Client: My target is a septal ring lytic transglycosylase RlpA family protein from Chitinophagaceae, possibly a single domain: MLGVSCKPRQHTAPSMPDIGSLGNEVGHAIIIPAILHGLTTASGEKYDSTRYTGAHKSLPFGTKVLVTHTLNGKTVTVKIIDRGLVGSGQVIALSKAAAMKLDTNKIISMPVRVRYQE
The starting binder is an antibody Fv: VH: EVQLVESGGGVVQPGRSLRLSCAASGFTFNNSIMHWVRQAPGKGLEWVAVINGNGTFKYYADSVKGRFTISRDNSKSTLYLQMNNLRAEDTAVYYCARFGSFGSYGNFLQLRTIAYWGQGTLVTVSS VL: QSVLTQPPSVSAAPGQKVTISCSGSSSGIRYALISWYQQLPGTAPKLLIYDNNKRPSGIPDRFSGSKSGTSATLGITGLQTGDEADYYCGTLDYYTGKWVFGGGTKLTVL

Folding the sequences together gives this model.
């Protein structure tokens, strides 16, 4: 239970997980194309376009992230296995399978909310 | 050093077939993403086809789909393009090309670009 | 499929600066990694810029790349007669997994 301060943590907060303070980003998700299947990612895992995985600039590898499409409300949970995003306003890159779970139209980018606990 | 050496070009009549080869060296071929790119005389670059490392994904330009087949033999470090039912508009220099990664950690999936090129092989389709 | 549009030609005098644009649909270029290629007469294309603005080893810093909104730009300063070439932009179409080139720009040094 660290960092109480500012730190201005409620002095009463117990040892419960602090989900709301760590993990809510809004922006765009982009698709990782299927042609990249089999390439080694920054975590050392290979990209499998059929699994629910993603890339994030800083979350620990293995972090589970809930991704919500902000216009249609659909969700997918992905495991972070890679790093790096290239444009402003991008908050996550999604495997092909994860992106298709959110939107089956032929789009490159979708508006999302990303929630997670570090 | 990355080397890509194309072969198999030549003069053929319309309706005939050719198979191009690209001998690769200086990198781990098995996990590379390989392309064919062509350039008609006096024209721009036209992407033709791509294949991933184990061959499970292949994509083609609309202009060649159904006539051309990209393939690879990882045991021989060789990329192929089988070109069937050739037309005059297929006349071009054909380049073998490879994706390369130049980025640092963690963005490798978004840092793929065509980085290495062979010198090309000329295919002329003429009666 | 995505289309990348370049001017067919540009020209400038030796020592000057020139820019070459590459534009596409907003979603197709805004999030893309743009590469630039130089093709000298009679040779294979050569990678000049990758990841929008990065140079491979051996490319002089008078070549630069940038991207803003729906347009990418190659800049060449200190123009030399040896820079006369065709220049292409290119990118991976993230949705289809297919590569796409711009139509090319012929640079003339006058």
């Amino acid at each position: 239970m660290l960092g109480v301060s500012c730190k201005p943590r409620q002095h009463t907060a117990p040892s419960m997980p602090d989900i709301g303070s760590l993990g809510n980003e809004v922006g765009h998700a982009i698709i990782i194309p299927a042609i990249l299947h089999g390439l080694t990612t920054a975590s050392g895992e290979k990209y499998d376009s059929t699994r629910y995985t993603g890339a994030h600039k800083s979350l620990p590898f293995g972090t589970k992230v809930l991704v919500t499409h902000t216009l249609n409300g659909k969700t997918v949970t992905v495991k972070i296995i890679d790093r790096g995003l290239v444009g402003s306003g991008q908050v996550i890159a999604l495997s092909k399978a994860a992106a298709m779970k959110l939107d089956t139209n032929k789009i490159i980018s979708m508006p999302v909310r990303v929630r997670y606990q570090e | 050093e990355v080397q890509l050496v194309e072969s198999g070009g030549g003069v053929v009549q319309p309706g005939r077939s050719l198979r191009l080869s690209c001998a690769a060296s200086g990198f781990t071929f098995n996990n590379s993403i390989m392309h064919w790119v062509r350039q008609a005389p006096g024209k721009g670059l036209e992407w033709v086809a791509v294949i991933n490392g184990n061959g499970t994904f292949k994509y083609y330009a609309d202009s060649v789909k159904g006539r051309f087949t990209i393939s690879r033999d990882n045991s021989k470090s060789t990329l192929y393009l089988q070109m069937n039912n050739l037309r005059a508009e297929d006349t071009a220099v054909y380049y073998c090309a490879r994706f390369g990664s130049f980025g640092s950690y963690g963005n490798f999936l978004q840092l793929r670009t065509i980085a290495y090129w062979g010198q090309g092989t000329l295919v002329t389709v003429s009666s | 499929q995505s289309v990348l549009t370049q001017p067919p030609s540009v020209s400038a005098a030796p020592g000057q600066k020139v820019t070459i644009s590459c534009s596409g649909s907003s979603s197709g270029i805004r999030y893309a990694l743009i590469s630039w290629y130089q093709q000298l007469p009679g040779t294979a294309p050569k990678l000049l810029i990758y990841d929008n603005n990065k140079r491979p080893s051996g490319i002089p810093d008078r070549f630069s790349g940038s991207k803003s909104g729906t347009s990418a730009t190659l800049g060449i300063t200190g123009l030399q007669t040896g820079d006369e070439a065709d220049y292409y932009c290119g990118t991976l179409d993230y949705y289809t997994g297919k590569w796409v080139f711009g139509g090319g720009t012929k640079l003339t040094v006058l």
How does it sit?

Consultant: All structures and outcomes here are computed and may not reflect real binding. H: and L: mark the binder's heavy and light chains, each numbered sequentially; unprefixed residues are the target's. H:Ile33, H:Val50, H:Asn52, H:Phe57 and H:Tyr59 surround Ile35, on a helix. In CDR-H3, H:Leu109 lies against Ile32, Leu36, Thr41, Tyr47 and Asp82. In CDR-L3, L:Tyr94 covers Ile30, Pro33 and Ile108, while L:Tyr95 meets Lys106.

Client: Is a variant with H:p.Val50Ile, H:p.Asn52Tyr and L:p.Asp93Tyr expected to keep, gain or lose binding?

Consultant: It is likely to lose a great deal. No reliable pose emerges, so contacts cannot explain why. Both CDR-H2 swaps enlarge residues touching Ile35, which may crowd it.

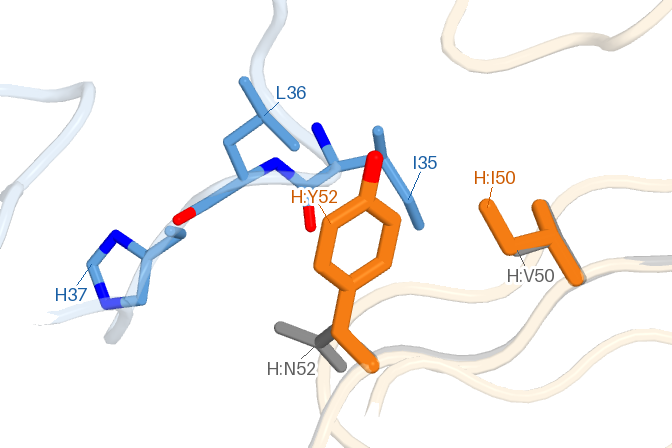
H:p.Asn52Tyr and H:p.Val50Ile overlaid on the parent's pose near Ile35, Leu36 and His37, with old side chains gray, new ones orange and target residues blue. Here and below, any dashes link polar atoms that lie close in one sampled model; the text counts only contacts that most of the models share.

Client: Statement: H:p.Asn30Ser, H:p.Phe57Ile and H:p.Phe108Gly would impair recognition. True?

Consultant: Not true; predicted recognition improves, making this the parent. H:Ile57 keeps Ile35 but releases Ala34 and His37. H:Gly108 gives up the ring's contacts with Leu39, Thr40 and Thr41, and position 30 stays off the interface. Glycine may let CDR-H3 settle better, though no swap is isolated.

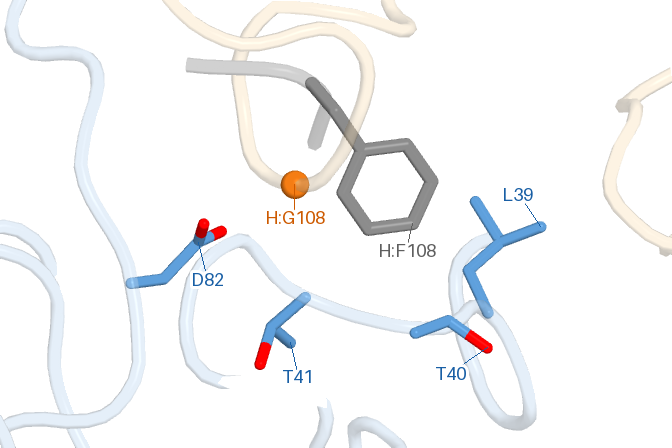
H:p.Phe108Gly beside Leu39, Thr40, Thr41 and Asp82.

Client: What consequence do H:p.Tyr105Asn, H:p.Arg112Leu and L:p.Tyr95Trp have?

Consultant: Predicted binding is about unchanged, so the parent stays. H:Leu112 trades Val86 for Pro33, Leu36 and Leu85, and H:Asn105 loses a glancing touch on Arg83. L:Trp95 reaches Lys96 and Met100 but drops tyrosine's hydrogen bond to the Ile107 backbone. Gains and losses may cancel.

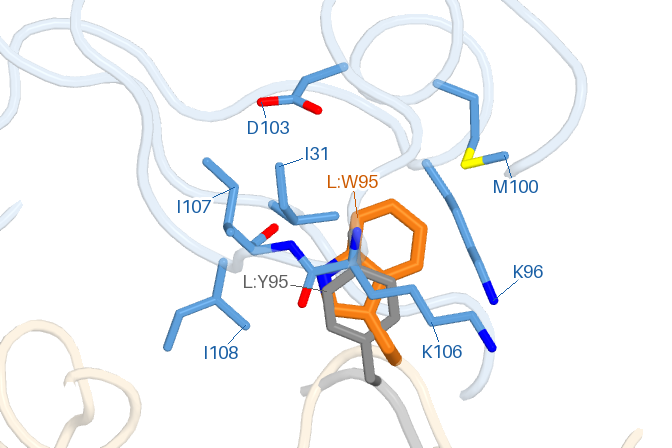
L:p.Tyr95Trp near Ile31, Lys96, Met100, Lys106 and Ile107.

Client: Does L:p.Gly97Ser do anything at all?

Consultant: Yes, it strengthens predicted binding and is carried forward. Glycine has no lasting contact, whereas serine touches Ile35 and hydrogen-bonds to the backbone of Ala34 and Ile35. A small hydroxyl seems well suited to this helix's exposed backbone.

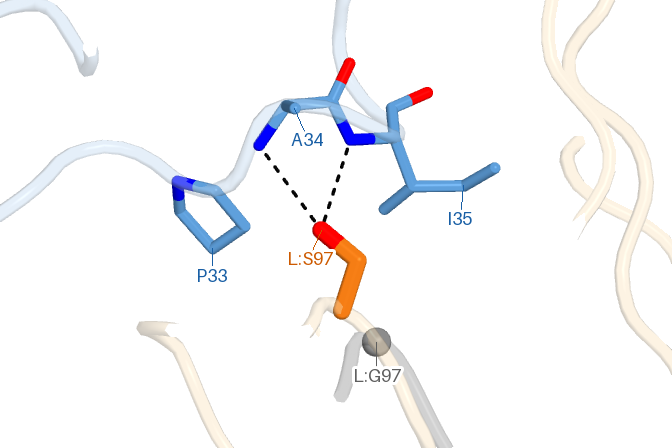
L:p.Gly97Ser beside Pro33, Ala34 and Ile35.

Client: Should H:p.Gly108Asp keep, gain or lose binding?

Consultant: It is likely to lose binding. Glycine grazes Leu39, Thr40 and Asp82, while aspartate holds no stable contact. Its charge may be repelled by Asp82, or the loop may need glycine's flexibility.

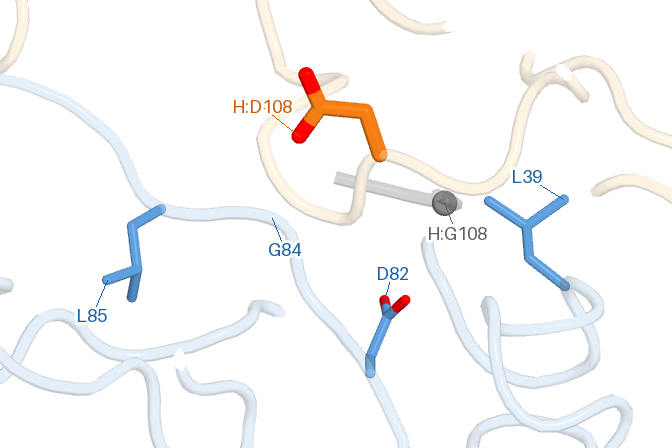
H:p.Gly108Asp near Leu39, Asp82, Gly84 and Leu85.

Client: Statement: H:p.Gly106Asp, L:p.Tyr31Ala and L:p.Leu33Met would impair recognition. True?

Consultant: Not true; predicted recognition stays steady, and the parent stands. L:Ala31 keeps Ile108 while losing His28 and Ser109, suggesting that this CDR-L1 ring is dispensable. H:Asp106 only brushes Ala42, and L:Met33, like the leucine, stays clear.

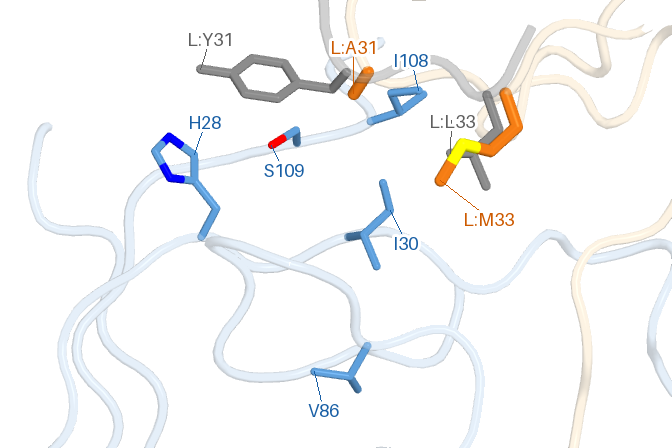
L:p.Tyr31Ala and L:p.Leu33Met near His28, Val86, Ile108 and Ser109.

Client: What follows from H:p.Ile33Thr?

Consultant: Predicted binding becomes weaker. In CDR-H1, isoleucine spans Ile35 and Leu36, but the smaller, polar threonine reaches only Ile35. H:Phe99 picks up Leu36, and hydrogen bonds appear to the Thr40 and Gly84 backbones, apparently without making up for the lost hydrophobic fit.

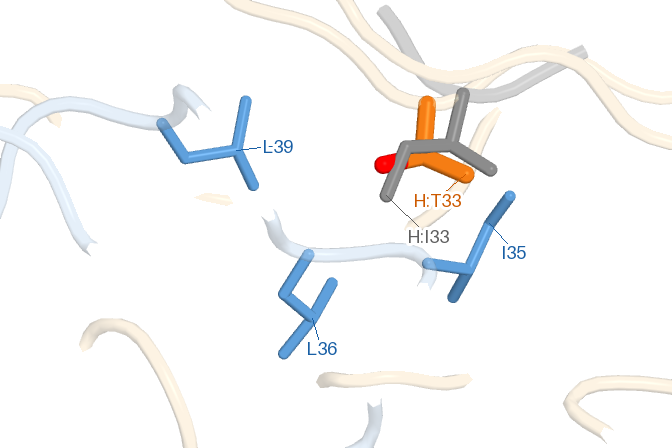
H:p.Ile33Thr beside Ile35, Leu36 and Leu39.

Client: Do H:p.Asn31Met, L:p.Ala32Val and L:p.Tyr95Leu do anything?

Consultant: Not really; they are predicted to be neutral and are not kept. L:Leu95 retains Lys106 and the backbone hydrogen bond to Lys96, which may be enough despite less packing on Lys96 and Met100. H:Met31 and L:Val32 only skim Leu39 and Ile108, respectively.

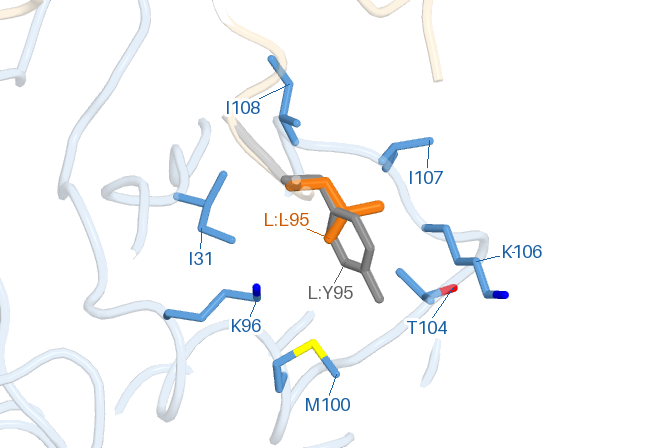
L:p.Tyr95Leu near Ile31, Lys96, Met100 and Lys106.

Client: Is L:p.Ser97Phe expected to keep, gain or lose binding?

Consultant: It is likely to lose heavily. Phenylalanine touches Pro33 but forfeits serine's hydrogen bonds. L:Leu92 also leaves Pro33 and L:Tyr95 leaves Lys96, suggesting that the bulky ring displaces CDR-L3.

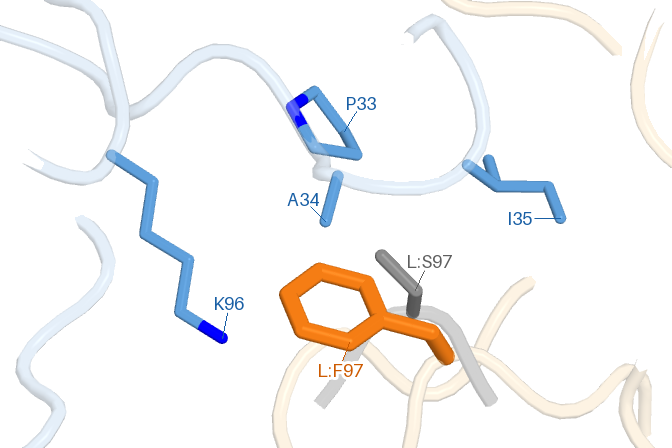
L:p.Ser97Phe near Pro33, Ala34, Ile35 and Lys96.

Client: Statement: H:p.Gln110Arg, H:p.Leu111Pro and L:p.Tyr95Trp would impair recognition. True?

Consultant: Not true; recognition is predicted to improve, and this becomes the parent. L:Trp95 keeps the Lys96 hydrogen bond and spreads its larger ring onto Ile31, Ala99 and Asp103. H:Pro111 trades Leu39 for Leu85, perhaps stiffening the loop, and H:Arg110 newly grazes Leu36 and Leu85. Tryptophan appeared earlier in a neutral variant, so it cannot take sole credit.

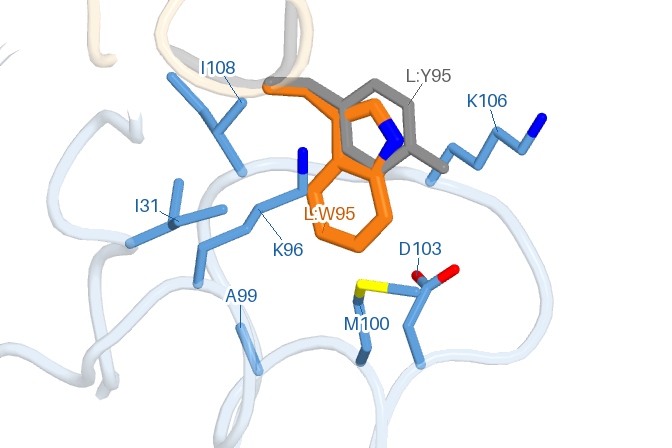
L:p.Tyr95Trp among Ile31, Lys96, Ala99, Met100, Asp103 and Lys106.

Client: What consequence do H:p.Tyr59Glu, H:p.Gly106Phe and H:p.Leu109Phe have?

Consultant: Hardly any for predicted binding, so the parent remains. H:Phe109 abandons leucine's whole hydrophobic patch and its backbone hydrogen bond to Asp82, H:Glu59 releases Ile35, and H:Phe106 just brushes Ala42. H:Arg110 may compensate by settling against Ile32 and Leu36 and forming a salt bridge with Asp82.

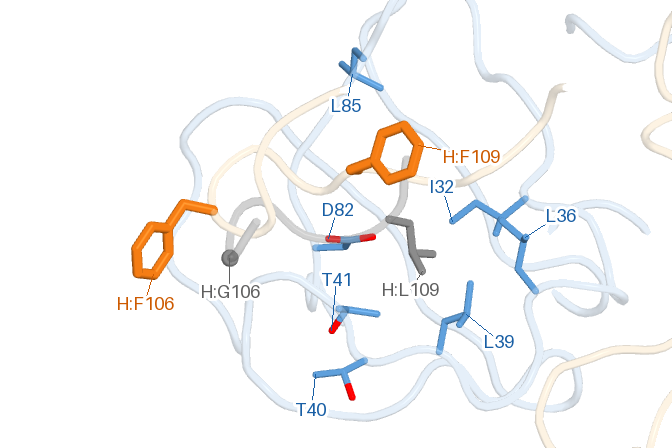
H:p.Leu109Phe and H:p.Gly106Phe near Ile32, Leu36, Leu39, Thr41 and Asp82.

Client: Do H:p.Asn31Tyr, H:p.Val50Tyr and L:p.Tyr94Gln do anything?

Consultant: Yes, they greatly weaken predicted binding, despite new hydrogen bonds to His28 and Lys96. Polar L:Gln94 keeps Ile31 but loses the hydrophobic Ile30, Pro33 and Ile108. H:Tyr50 still meets Ile35, but may crowd its neighbours, as H:Tyr59 loses Ile35 and H:Ile33 loses Leu36. Position 31 still barely reaches Leu39.

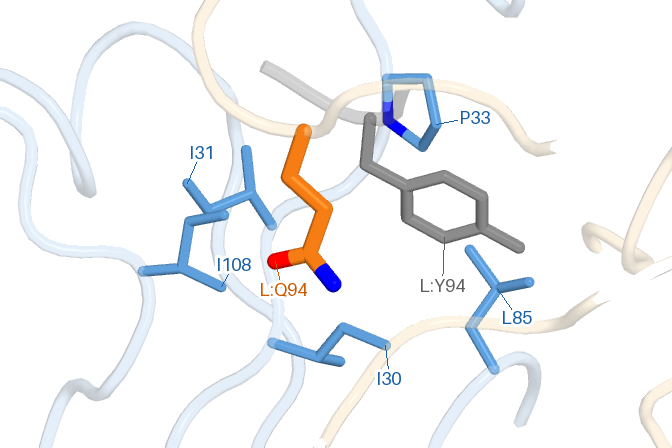
L:p.Tyr94Gln near Ile30, Ile31, Pro33 and Ile108.

Client: Should H:p.Tyr59Trp, L:p.Tyr94Gln and L:p.Trp95His keep, gain or lose binding?

Consultant: A large loss is likely. L:Gln94 only skims Ile30 and Ile108, and L:His95 retains just its backbone hydrogen bond to Lys96. H:Trp59 adds Ala34, but losing both hydrophobic CDR-L3 side chains probably matters more.

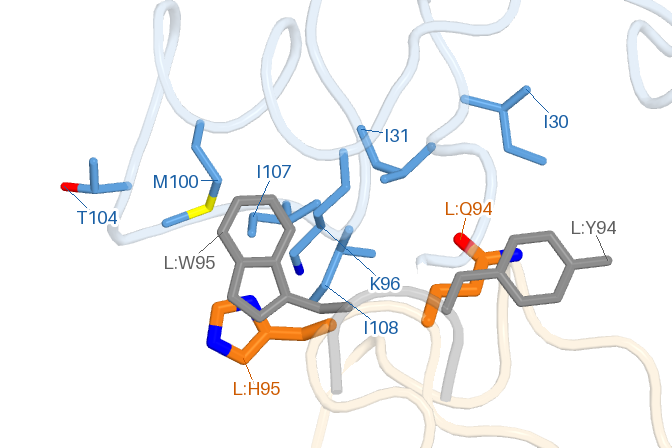
L:p.Trp95His and L:p.Tyr94Gln near Ile30, Ile31, Lys96, Met100 and Ile108.

Client: Statement: H:p.Asn31Ser, H:p.Ile57Leu and L:p.Tyr94Leu would impair recognition. True?

Consultant: Not true; predicted recognition holds, and the parent stays. L:Leu94 preserves all of tyrosine's contacts, suggesting that this patch needs hydrophobicity more than a ring. H:Leu57 adds Ala34, and H:Ser31 remains marginal.

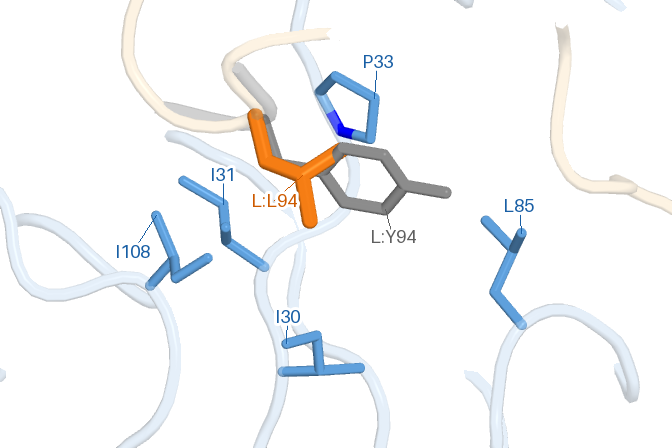
L:p.Tyr94Leu against Ile30, Ile31, Pro33 and Ile108.

Client: What follows from H:p.Thr56Gln, H:p.Ile57Val and L:p.Tyr94Trp?

Consultant: Predicted binding is about the same, so the parent is retained. L:Trp94 covers the same patch plus Leu85, without evident benefit. H:Val57 still holds Ile35 and His37, and H:Gln56 grazes His37 as threonine does.

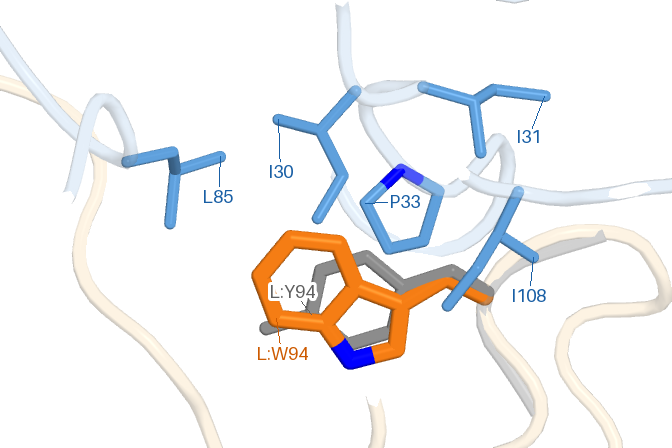
L:p.Tyr94Trp near Ile30, Ile31, Pro33, Leu85 and Ile108.

Client: Do H:p.Pro111Asn, L:p.Tyr31Leu and L:p.Asp93Trp do anything?

Consultant: Yes, they weaken predicted binding. L:Leu31 keeps Ile108 and Ser109, but H:Asn111 loses Leu85 and L:Trp93 loses a faint touch on Ile108. Giving up proline's packing and rigidity is one possible cause.

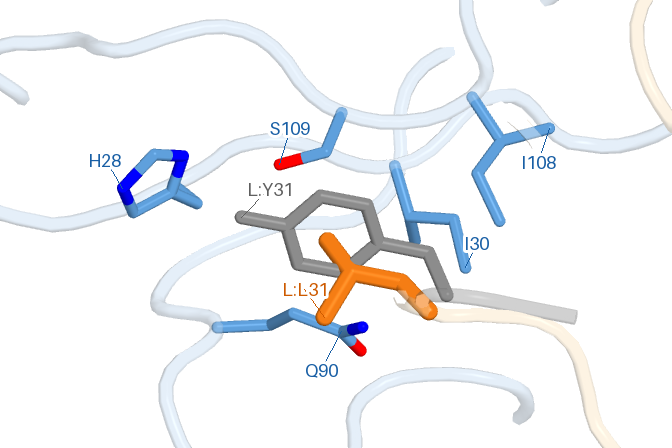
L:p.Tyr31Leu near His28, Ile108 and Ser109.

Client: Which design is best overall?

Consultant: The current parent, with a confidently modelled interface and far better predicted binding than the start. It carries H:p.Asn30Ser, H:p.Phe57Ile, H:p.Phe108Gly, H:p.Gln110Arg, H:p.Leu111Pro, L:p.Tyr95Trp and L:p.Gly97Ser: VH: EVQLVESGGGVVQPGRSLRLSCAASGFTFSNSIMHWVRQAPGKGLEWVAVINGNGTIKYYADSVKGRFTISRDNSKSTLYLQMNNLRAEDTAVYYCARFGSFGSYGNGLRPRTIAYWGQGTLVTVSS VL: QSVLTQPPSVSAAPGQKVTISCSGSSSGIRYALISWYQQLPGTAPKLLIYDNNKRPSGIPDRFSGSKSGTSATLGITGLQTGDEADYYCGTLDYWTSKWVFGGGTKLTVL

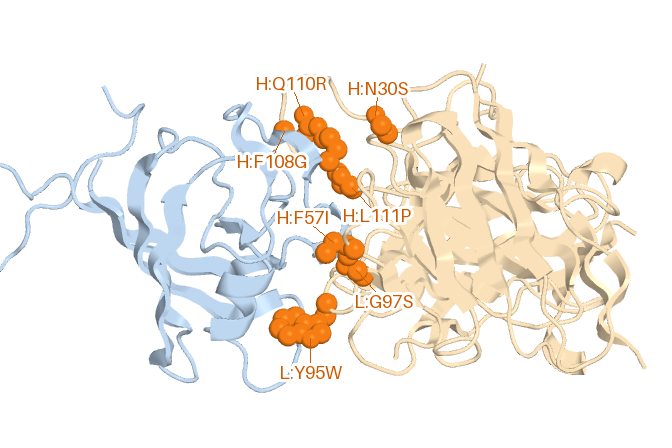
The final complex, with the target pale blue, the binder pale orange and side chains that differ from the start as orange spheres.

Client: What does this target want from a binder?

Consultant: The predictions favor hydrophobic cover around Ile35 and Leu36, from H:Ile33, a compact H:Val50 and an aliphatic residue at H:57, with L:Ser97 hydrogen-bonding to the helix backbone. In CDR-L3, they favor tyrosine, leucine or tryptophan at L:94 over Ile30, Pro33 and Ile108, and a large hydrophobic residue at L:95 along Lys96 and Lys106. In CDR-H3, they favor H:Gly108, H:Pro111 against Leu85, and H:Leu109 or H:Arg110 covering Ile32, Leu36 and Asp82.

Single swaps argue against phenylalanine at L:97, aspartate at H:108 and threonine at H:33. Combined swaps argue, less certainly, against glutamine at L:94 and extra bulk at H:50.